The target was a lysozyme from Enterobacterales, with the sequence: VPVYEKAVRNKTLVPLTQQEFDALVSFAYNPGGRLNNVAAFINQSKISDAMTEIKRAITSGGKVMKGLINRRNYEVELYLNGNYR

The starting binder was a nanobody (VHH), numbered sequentially along its chain: ELQLVESGGGLVQAGGSLTVSCAASGFTISDYNMGWSRQAPGKERELVAGILQDGSTFYADTVKGRFTISRDNAKNTLYLQMNSLKPEDTAMYYCARYDGDPDDPTYITVYWGQGTQVTVSG

Predicted complex (target, then binder):
């Protein structure tokens, strides 16, 4: 977990609430190569674009994974609304 | 002692180009997220461009395609190349070092230089 926390901190230029940080750390675990793009949107205050980018990370080995879709929806809800499940 | 010294500002005509520089001392610039912000009179300071520790870059929409941030690690210097300048780009330009707190993600300390004035006429 510390490696993913460090990745999020090193890529963001703005303060994050705890819920926002936790959501990004969850995403960083398996971001499908998109963590830099998500962080860039957040650094520019383009939160809707950041959430859309998160939701695009739904494949593993070229296949859409229902588990990743569910995980991304959870991460977006956590980021935006603080809904820990 | 940490210092950020901007230079290279000046008067330029619309459509022209200018490079501003930020000489850093007291730390290694590649160890930190760095950026350029600008502030026009009566307006809030806005982030214009950033370069992360890993070298990735991002830009505000208002300057994307016209401005390029870069760093020269050997000279410990951050640059902003500004092309196709518009009167709306007139502002004081500030170099910034961003310090995230490793233990508290809700806190970022920003260290600013003194700024260099860019004025675009026409």
């Amino acid at each position: 977990v510390p490696v993913y926390e460090k990745a999020v901190r090193n890529k963001t230029l703005v303060p994050l609430t705890q819920q926002e940080f936790d959501a990004l750390v969850s995403f960083a675990y398996n971001p499908g190569g998109r963590l830099n793009n998500v962080a860039a949107f957040i650094n520019q205050s383009k939160i809707s674009d950041a959430m859309t980018e998160i939701k695009r990370a739904i494949t593993s080995g070229g296949k859409v994974m229902k588990g990743l879709i569910n995980r991304r929806n959870y991460e977006v809800e956590l980021y935006l609304n603080g809904n820990y499940r | 002692e940490l210092q950020l010294v901007e230079s290279g500002g000046g008067l330029v005509q619309a459509g022209g180009s200018l490079t501003v520089s930020c000489a850093a001392s007291g730390f290694t610039i590649s160890d930190y997220n760095m950026g350029w912000s600008r502030q026009a009179p009566g307006k809030e300071r806005e982030l214009v461009a950033g370069i992360l520790q890993d070298g990735s870059t991002f830009y505000a929409d208002t300057v994307k395609g016209r401005f390029t941030i870069s760093r020269d690690n050997a000279k410990n210097t951050l640059y902003l190349q500004m092309n196709s300048l518009k009167p709306e780009d007139t502002a004081m330009y500030y170099c910034a070092r961003y310090d995230g707190d490793p233990d508290d993600p809700t806190y970022i300390t920003v260290y600013w230089g003194q700024g260099t004035q860019v004025t675009v006429s026409g």

The site centered on target loop T12–T17, flanked by helical residues R9–K11, Q18 and F21, with a further helical patch from N36 to Q44. Binder residues N33, L52, F58, Y98 and I108 initially surrounded target L13. Binder D54 formed a salt bridge with target K11, and the CDR3 backbone at P105 and T106 hydrogen-bonded to the backbone of target L16.

All structures and binding changes were computed predictions, not measurements. Each design was built on, and compared with, the best sequence so far, called the template.

Our calculations indicated that F58Y/Y59H strongly disfavored complex formation. In the template's CDR2, F58 lay against target L13, N43 and Q44, while Y59 only grazed Q44. The variant could not be placed reliably. An added hydroxyl may have been hard to accommodate at position 58, but the two swaps were not separated.

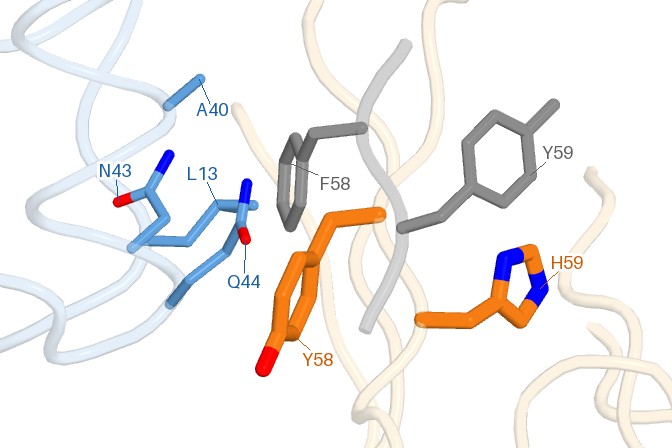
F58Y/Y59H is shown with old side chains in gray, new ones in orange, and target L13, A40, N43 and Q44 in blue. Here and below, any dashes link polar atoms that lie close in one sampled model; only those that persist from model to model count as bonds in the text.

With D54Y/P105L in place, the target was predicted to be engaged far worse than by the template. The swaps removed the CDR2 carboxylate paired with target K11 and the rigid CDR3 ring resting on target F21. No dependable binding mode emerged, so the lost salt bridge was only a plausible cause.

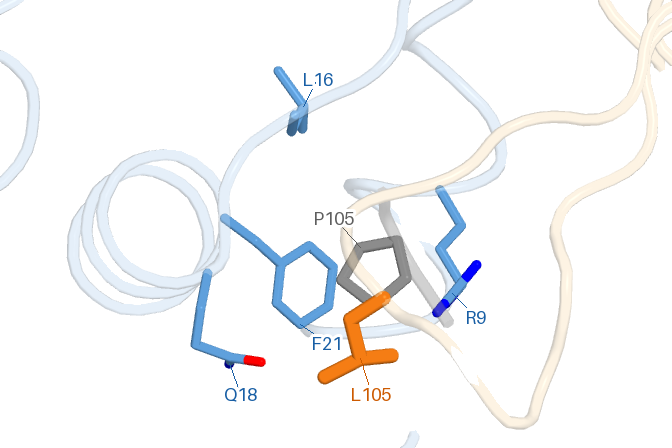
P105L is shown with target R9, L16, Q18 and F21.

Comparing I108V with the template, the predicted binding advantage went to the variant, which became the new template. Valine, one carbon smaller but still branched and hydrophobic, kept this CDR3 position's contacts with target L13, V14 and P15. Elsewhere, framework K64 no longer sat near target K46. Relief of that charge repulsion may have helped, since the local contacts did not explain the gain.

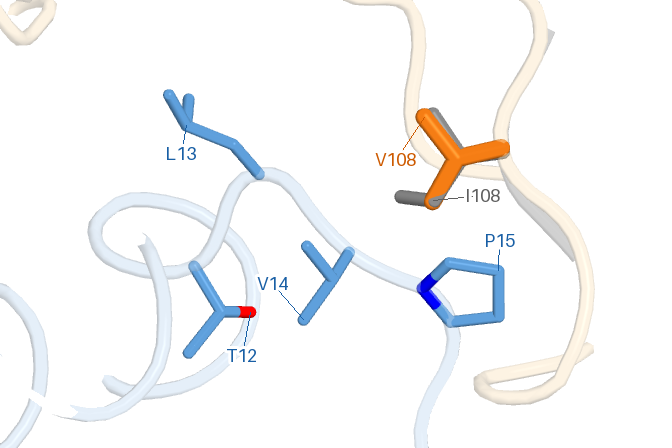
I108V is shown beside target T12, L13, V14 and P15.

Were G100R adopted, the target was expected to be held more weakly. Glycine at this CDR3 position had made no consistent contact. Arginine reached target R9 and T12, hydrogen-bonding to the T12 side chain and the backbone of R9, T12 and V14. These added contacts did not account for the decline, and the swap was not carried forward.

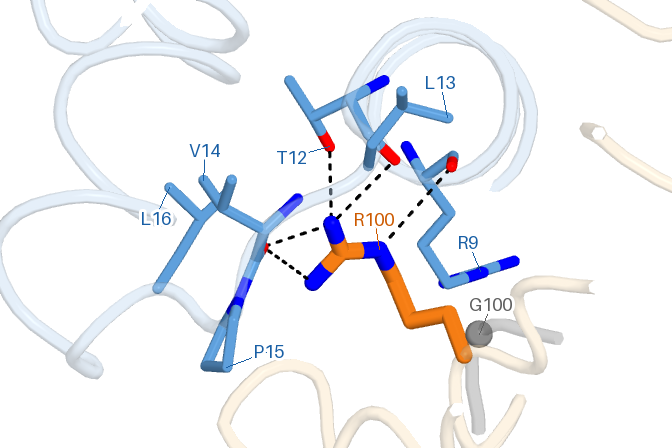
G100R is shown with target R9 and T12–L16.

Under S56I/Y107F, the modelled interface became stronger, and both swaps entered the template. In CDR2, S56 had only brushed target N36, whereas the larger isoleucine settled against it. In CDR3, position 107 stayed at the fringe of target P15 with either ring. Better packing at position 56 was a possible explanation, although neither swap was tested alone.

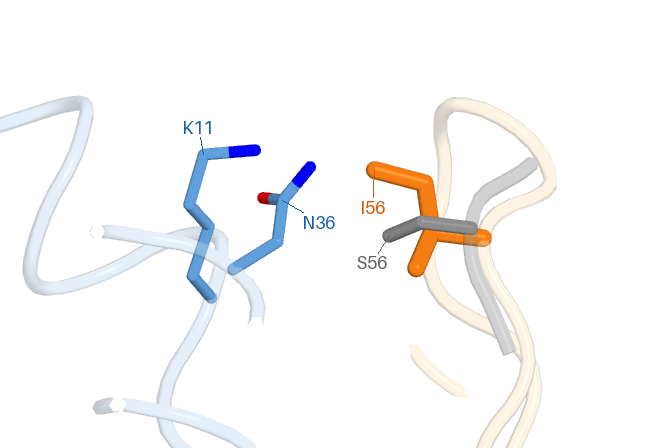
S56I is shown with target K11 and N36.

Against the template, F58V/Y59I lost heavily on predicted affinity. Binder F58 had spanned target L13, A40, N43 and Q44, with Y59 again peripheral, and the variant had no well-defined placement. Valine probably could not cover the same surface as the ring, though a contribution from Y59I could not be excluded.

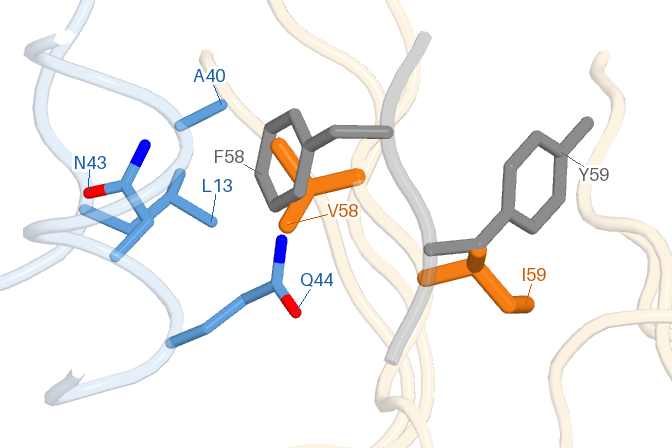
F58V/Y59I is shown with target L13, A40, N43 and Q44.

The calculations indicated that V108A greatly disfavored association with the target. Valine had contacted target L13, V14 and P15, and with alanine the complex was no longer predicted with confidence. Trimming isoleucine to valine had helped, but a lone methyl group apparently fell short of this nonpolar stretch.

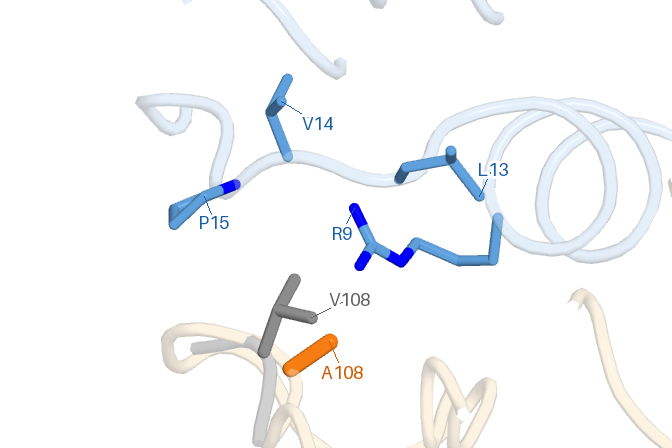
V108A is laid onto the template's pose, with target R9, L13, V14 and P15.

With G100R placed in the updated template, predicted engagement of the target was again worse. Where glycine had made no lasting contact, arginine lay against target R9, T12 and L16 and hydrogen-bonded to T12 and V14. Binder T106 also came up against target L16. Crowding, or the cost of burying a charge, may have outweighed the new bonds.

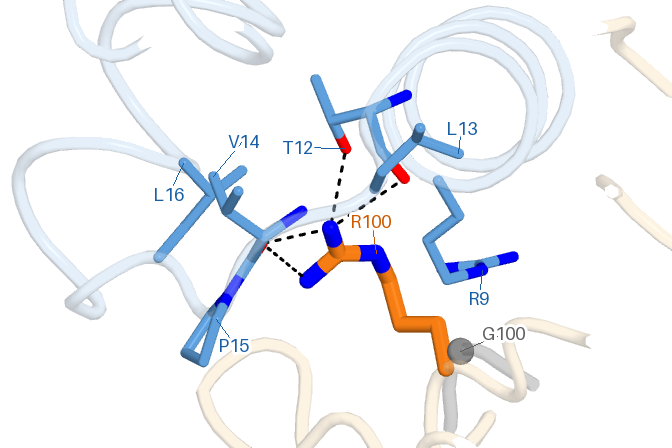
G100R is shown alongside target R9, T12, V14 and L16.

For G100R/T106S versus the template, computed binding favored the variant, and both swaps were kept. Arginine again hydrogen-bonded to the target backbone at R9, T12 and V14. Serine preserved the backbone bond to target L16 but gave up threonine's contact with T17, and binder V108 lost touch with target V14. Because G100R alone had weakened predicted binding on this same template, T106S made the difference, perhaps because dropping a methyl group let CDR3 accommodate the arginine. Whether serine would have helped on its own was not tested.

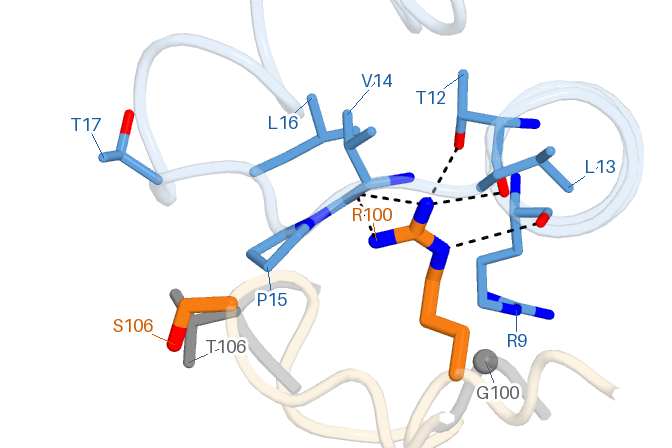
G100R/T106S is shown with target R9 and T12–T17.

Were Y98G/S106K adopted, the predicted hold on the target would be much weaker. In CDR3, glycine removed the ring that had leaned on target L13, while lysine put a long, charged side chain where the backbone paired with target L16. Either could have been disruptive, and no trustworthy structure was available to distinguish them.

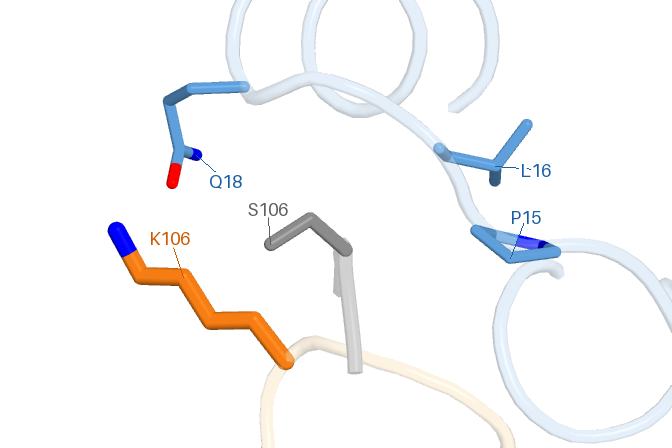
S106K is laid onto the template's pose, with target P15, L16 and Q18.

Under R100Y, the computed interface became far weaker. Arginine had hydrogen-bonded to target R9, T12 and V14, whereas the variant's position on the target was uncertain. A guanidinium group can donate to several backbone carbonyls at once, so tyrosine probably brought bulk without comparable bonding.

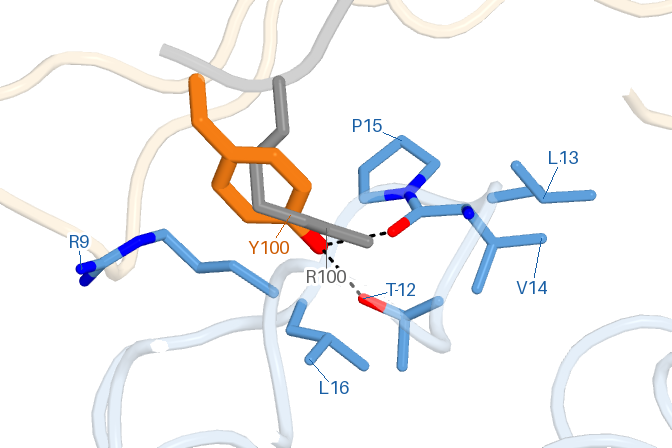
R100Y is shown with target R9 and T12–L16.

Against the template, L52Y/P105I won on predicted affinity and was carried forward. In CDR2, tyrosine kept leucine's contact with target K11 and added hydrogen bonds to the K11 backbone and to N43. In CDR3, isoleucine retained proline's backbone bond to target L16 and its contacts with Q18 and F21. Binder V108 also regained contact with target L13 and V14. The tyrosine's bridge across the site offered a plausible reason, but its share of the gain was not isolated.

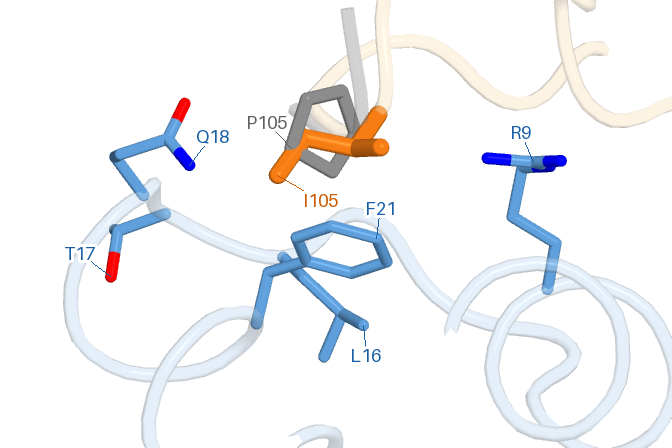
P105I is shown with target R9, L16, T17, Q18 and F21.

Our calculations indicated that N33Q, in CDR1, strongly disfavored complex formation. Glutamine kept asparagine's contact with target L13 and its bond to the N10 backbone, and added bonds to the backbone of R9 and T12. However, binder R100 lost its bond to target R9, and binder V108 lost contact with target L13. The longer amide may have competed with its neighbors for the same stretch of target.

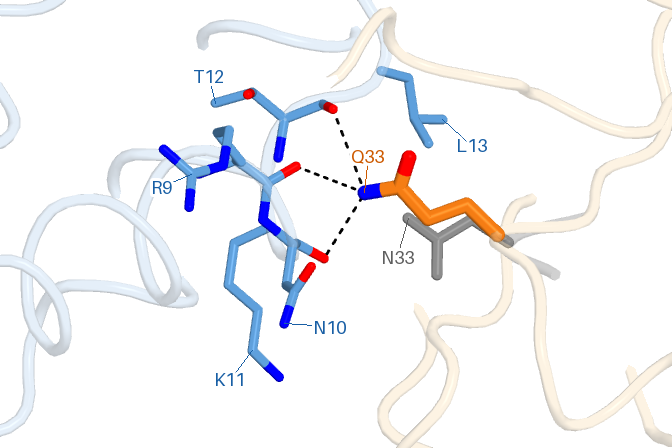
N33Q is shown with target R9–L13.

With Y52F/S106N in place, the modelled target was engaged much less well than by the template. Phenylalanine touched target N10, K11 and L13 but lacked tyrosine's hydrogen bonds to K11 and N43. Asparagine kept the backbone bond to target L16 and also rested against that residue. Among other shifts, binder N33 and R100 lost their bonds to target N10 and R9, respectively. The missing hydroxyl, the larger residue at 106, or both may have disturbed the polar network.

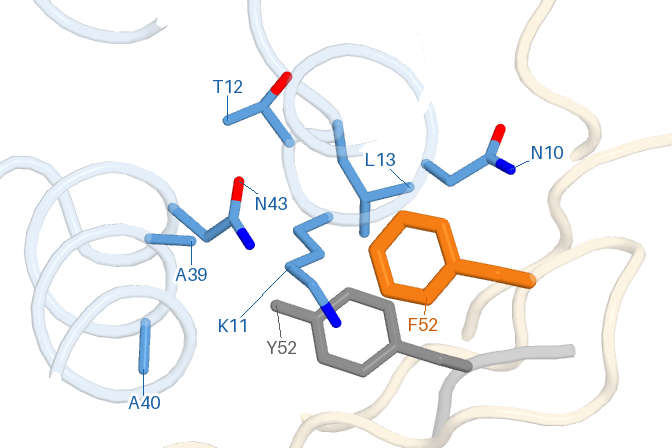
Y52F is shown with target N10–L13, A39, A40 and N43.

Between Y52M/Y98E and the template, the predicted binding advantage lay with the template by a wide margin. Methionine could not reproduce the hydroxyl's bonds to target K11 and N43, and glutamate replaced an aromatic neighbor of target L13 with a charge. Both looked chemically unfavorable, but no credible complex was obtained to show their effects.

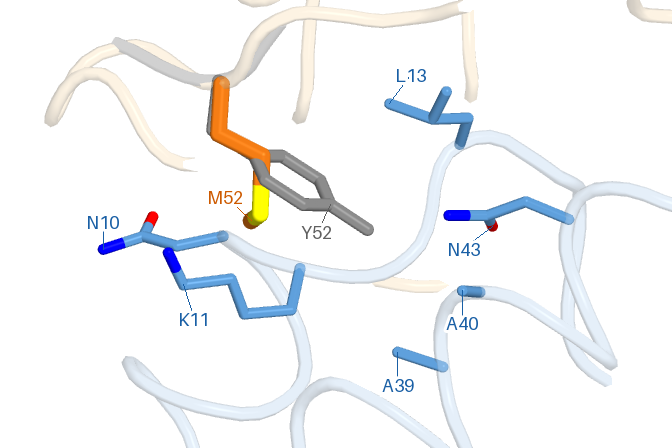
Y52M is laid onto the template's pose, with target N10, K11, L13 and N43.

Were R100Y/V108F adopted, the target was expected to be held far more weakly. Tyrosine still touched target R9 but made none of arginine's hydrogen bonds. Phenylalanine met the same target residues as valine, L13, V14 and P15. Elsewhere, binder I105 lost its backbone bond to target L16 and binder F58 came away from target L13, suggesting that the added rings had pushed the surfaces out of register.

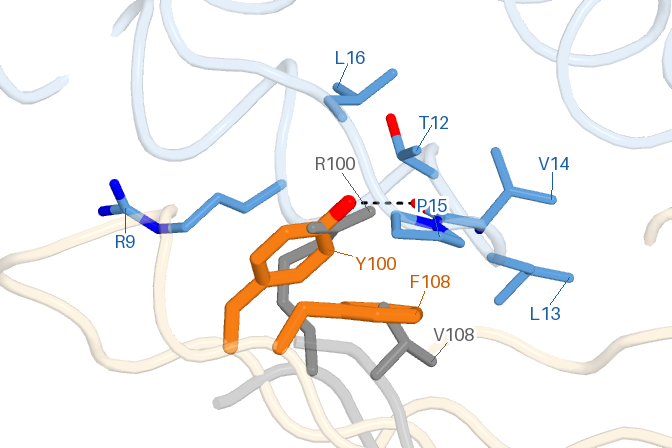
R100Y/V108F is shown with target R9 and T12–L16.

Under D54W/Y98V, the predicted interface became much weaker. Tryptophan removed the charge paired with target K11, and valine shortened the side chain that had reached target L13. The binding geometry was left unresolved, so the loss could not be assigned to either swap.

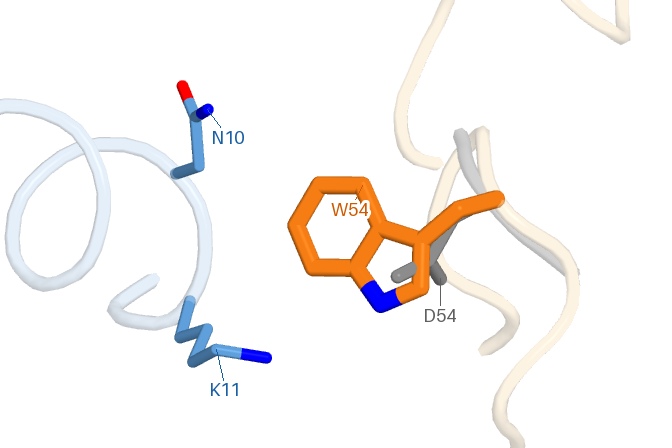
D54W is shown with target N10 and K11.

The best design overall carried L52Y/S56I/G100R/P105I/T106S/Y107F/I108V. Its interface was modelled with confidence, and it was predicted to bind far better than the starting nanobody.

Its sequence was: ELQLVESGGGLVQAGGSLTVSCAASGFTISDYNMGWSRQAPGKERELVAGIYQDGITFYADTVKGRFTISRDNAKNTLYLQMNSLKPEDTAMYYCARYDRDPDDISFVTVYWGQGTQVTVSG

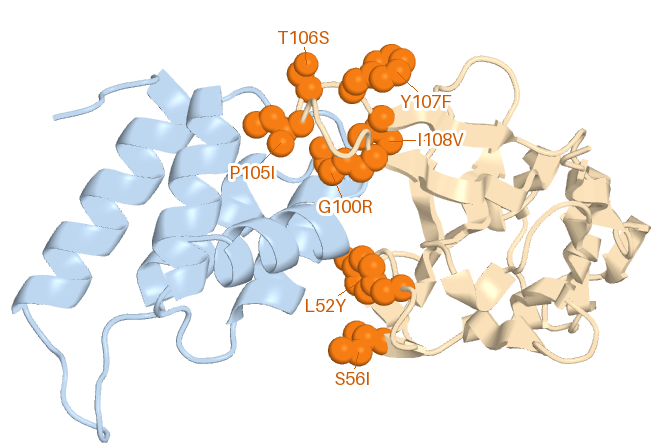
The final complex is shown with the target in pale blue, the binder in pale orange, and side chains differing from the start as orange spheres.

Taken together, the predictions favored a binder that enclosed target L13 and hydrogen-bonded to the backbone on either side of it. Nonpolar contact came from aromatic F58 and Y98 and from a compact branched residue at binder position 108, where valine outperformed both isoleucine and alanine. Polar contact came from the short amide of binder N33, a tyrosine at 52 reaching target K11 and N43, and an acid at 54 facing target K11. Arginine at binder position 100 was favored only together with serine at 106, whose backbone, like that of hydrophobic I105, paired with target L16.

The predictions argued directly against glutamine at binder position 33, tyrosine at 100 and alanine at 108. Replacing Y52, D54, F58 or Y98, enlarging S106 or placing a ring at 108 was also disfavored, although that evidence came only from paired swaps. Extra hydrogen bonds alone did not ensure better predicted binding, which appeared to depend on each side chain fitting alongside its neighbors.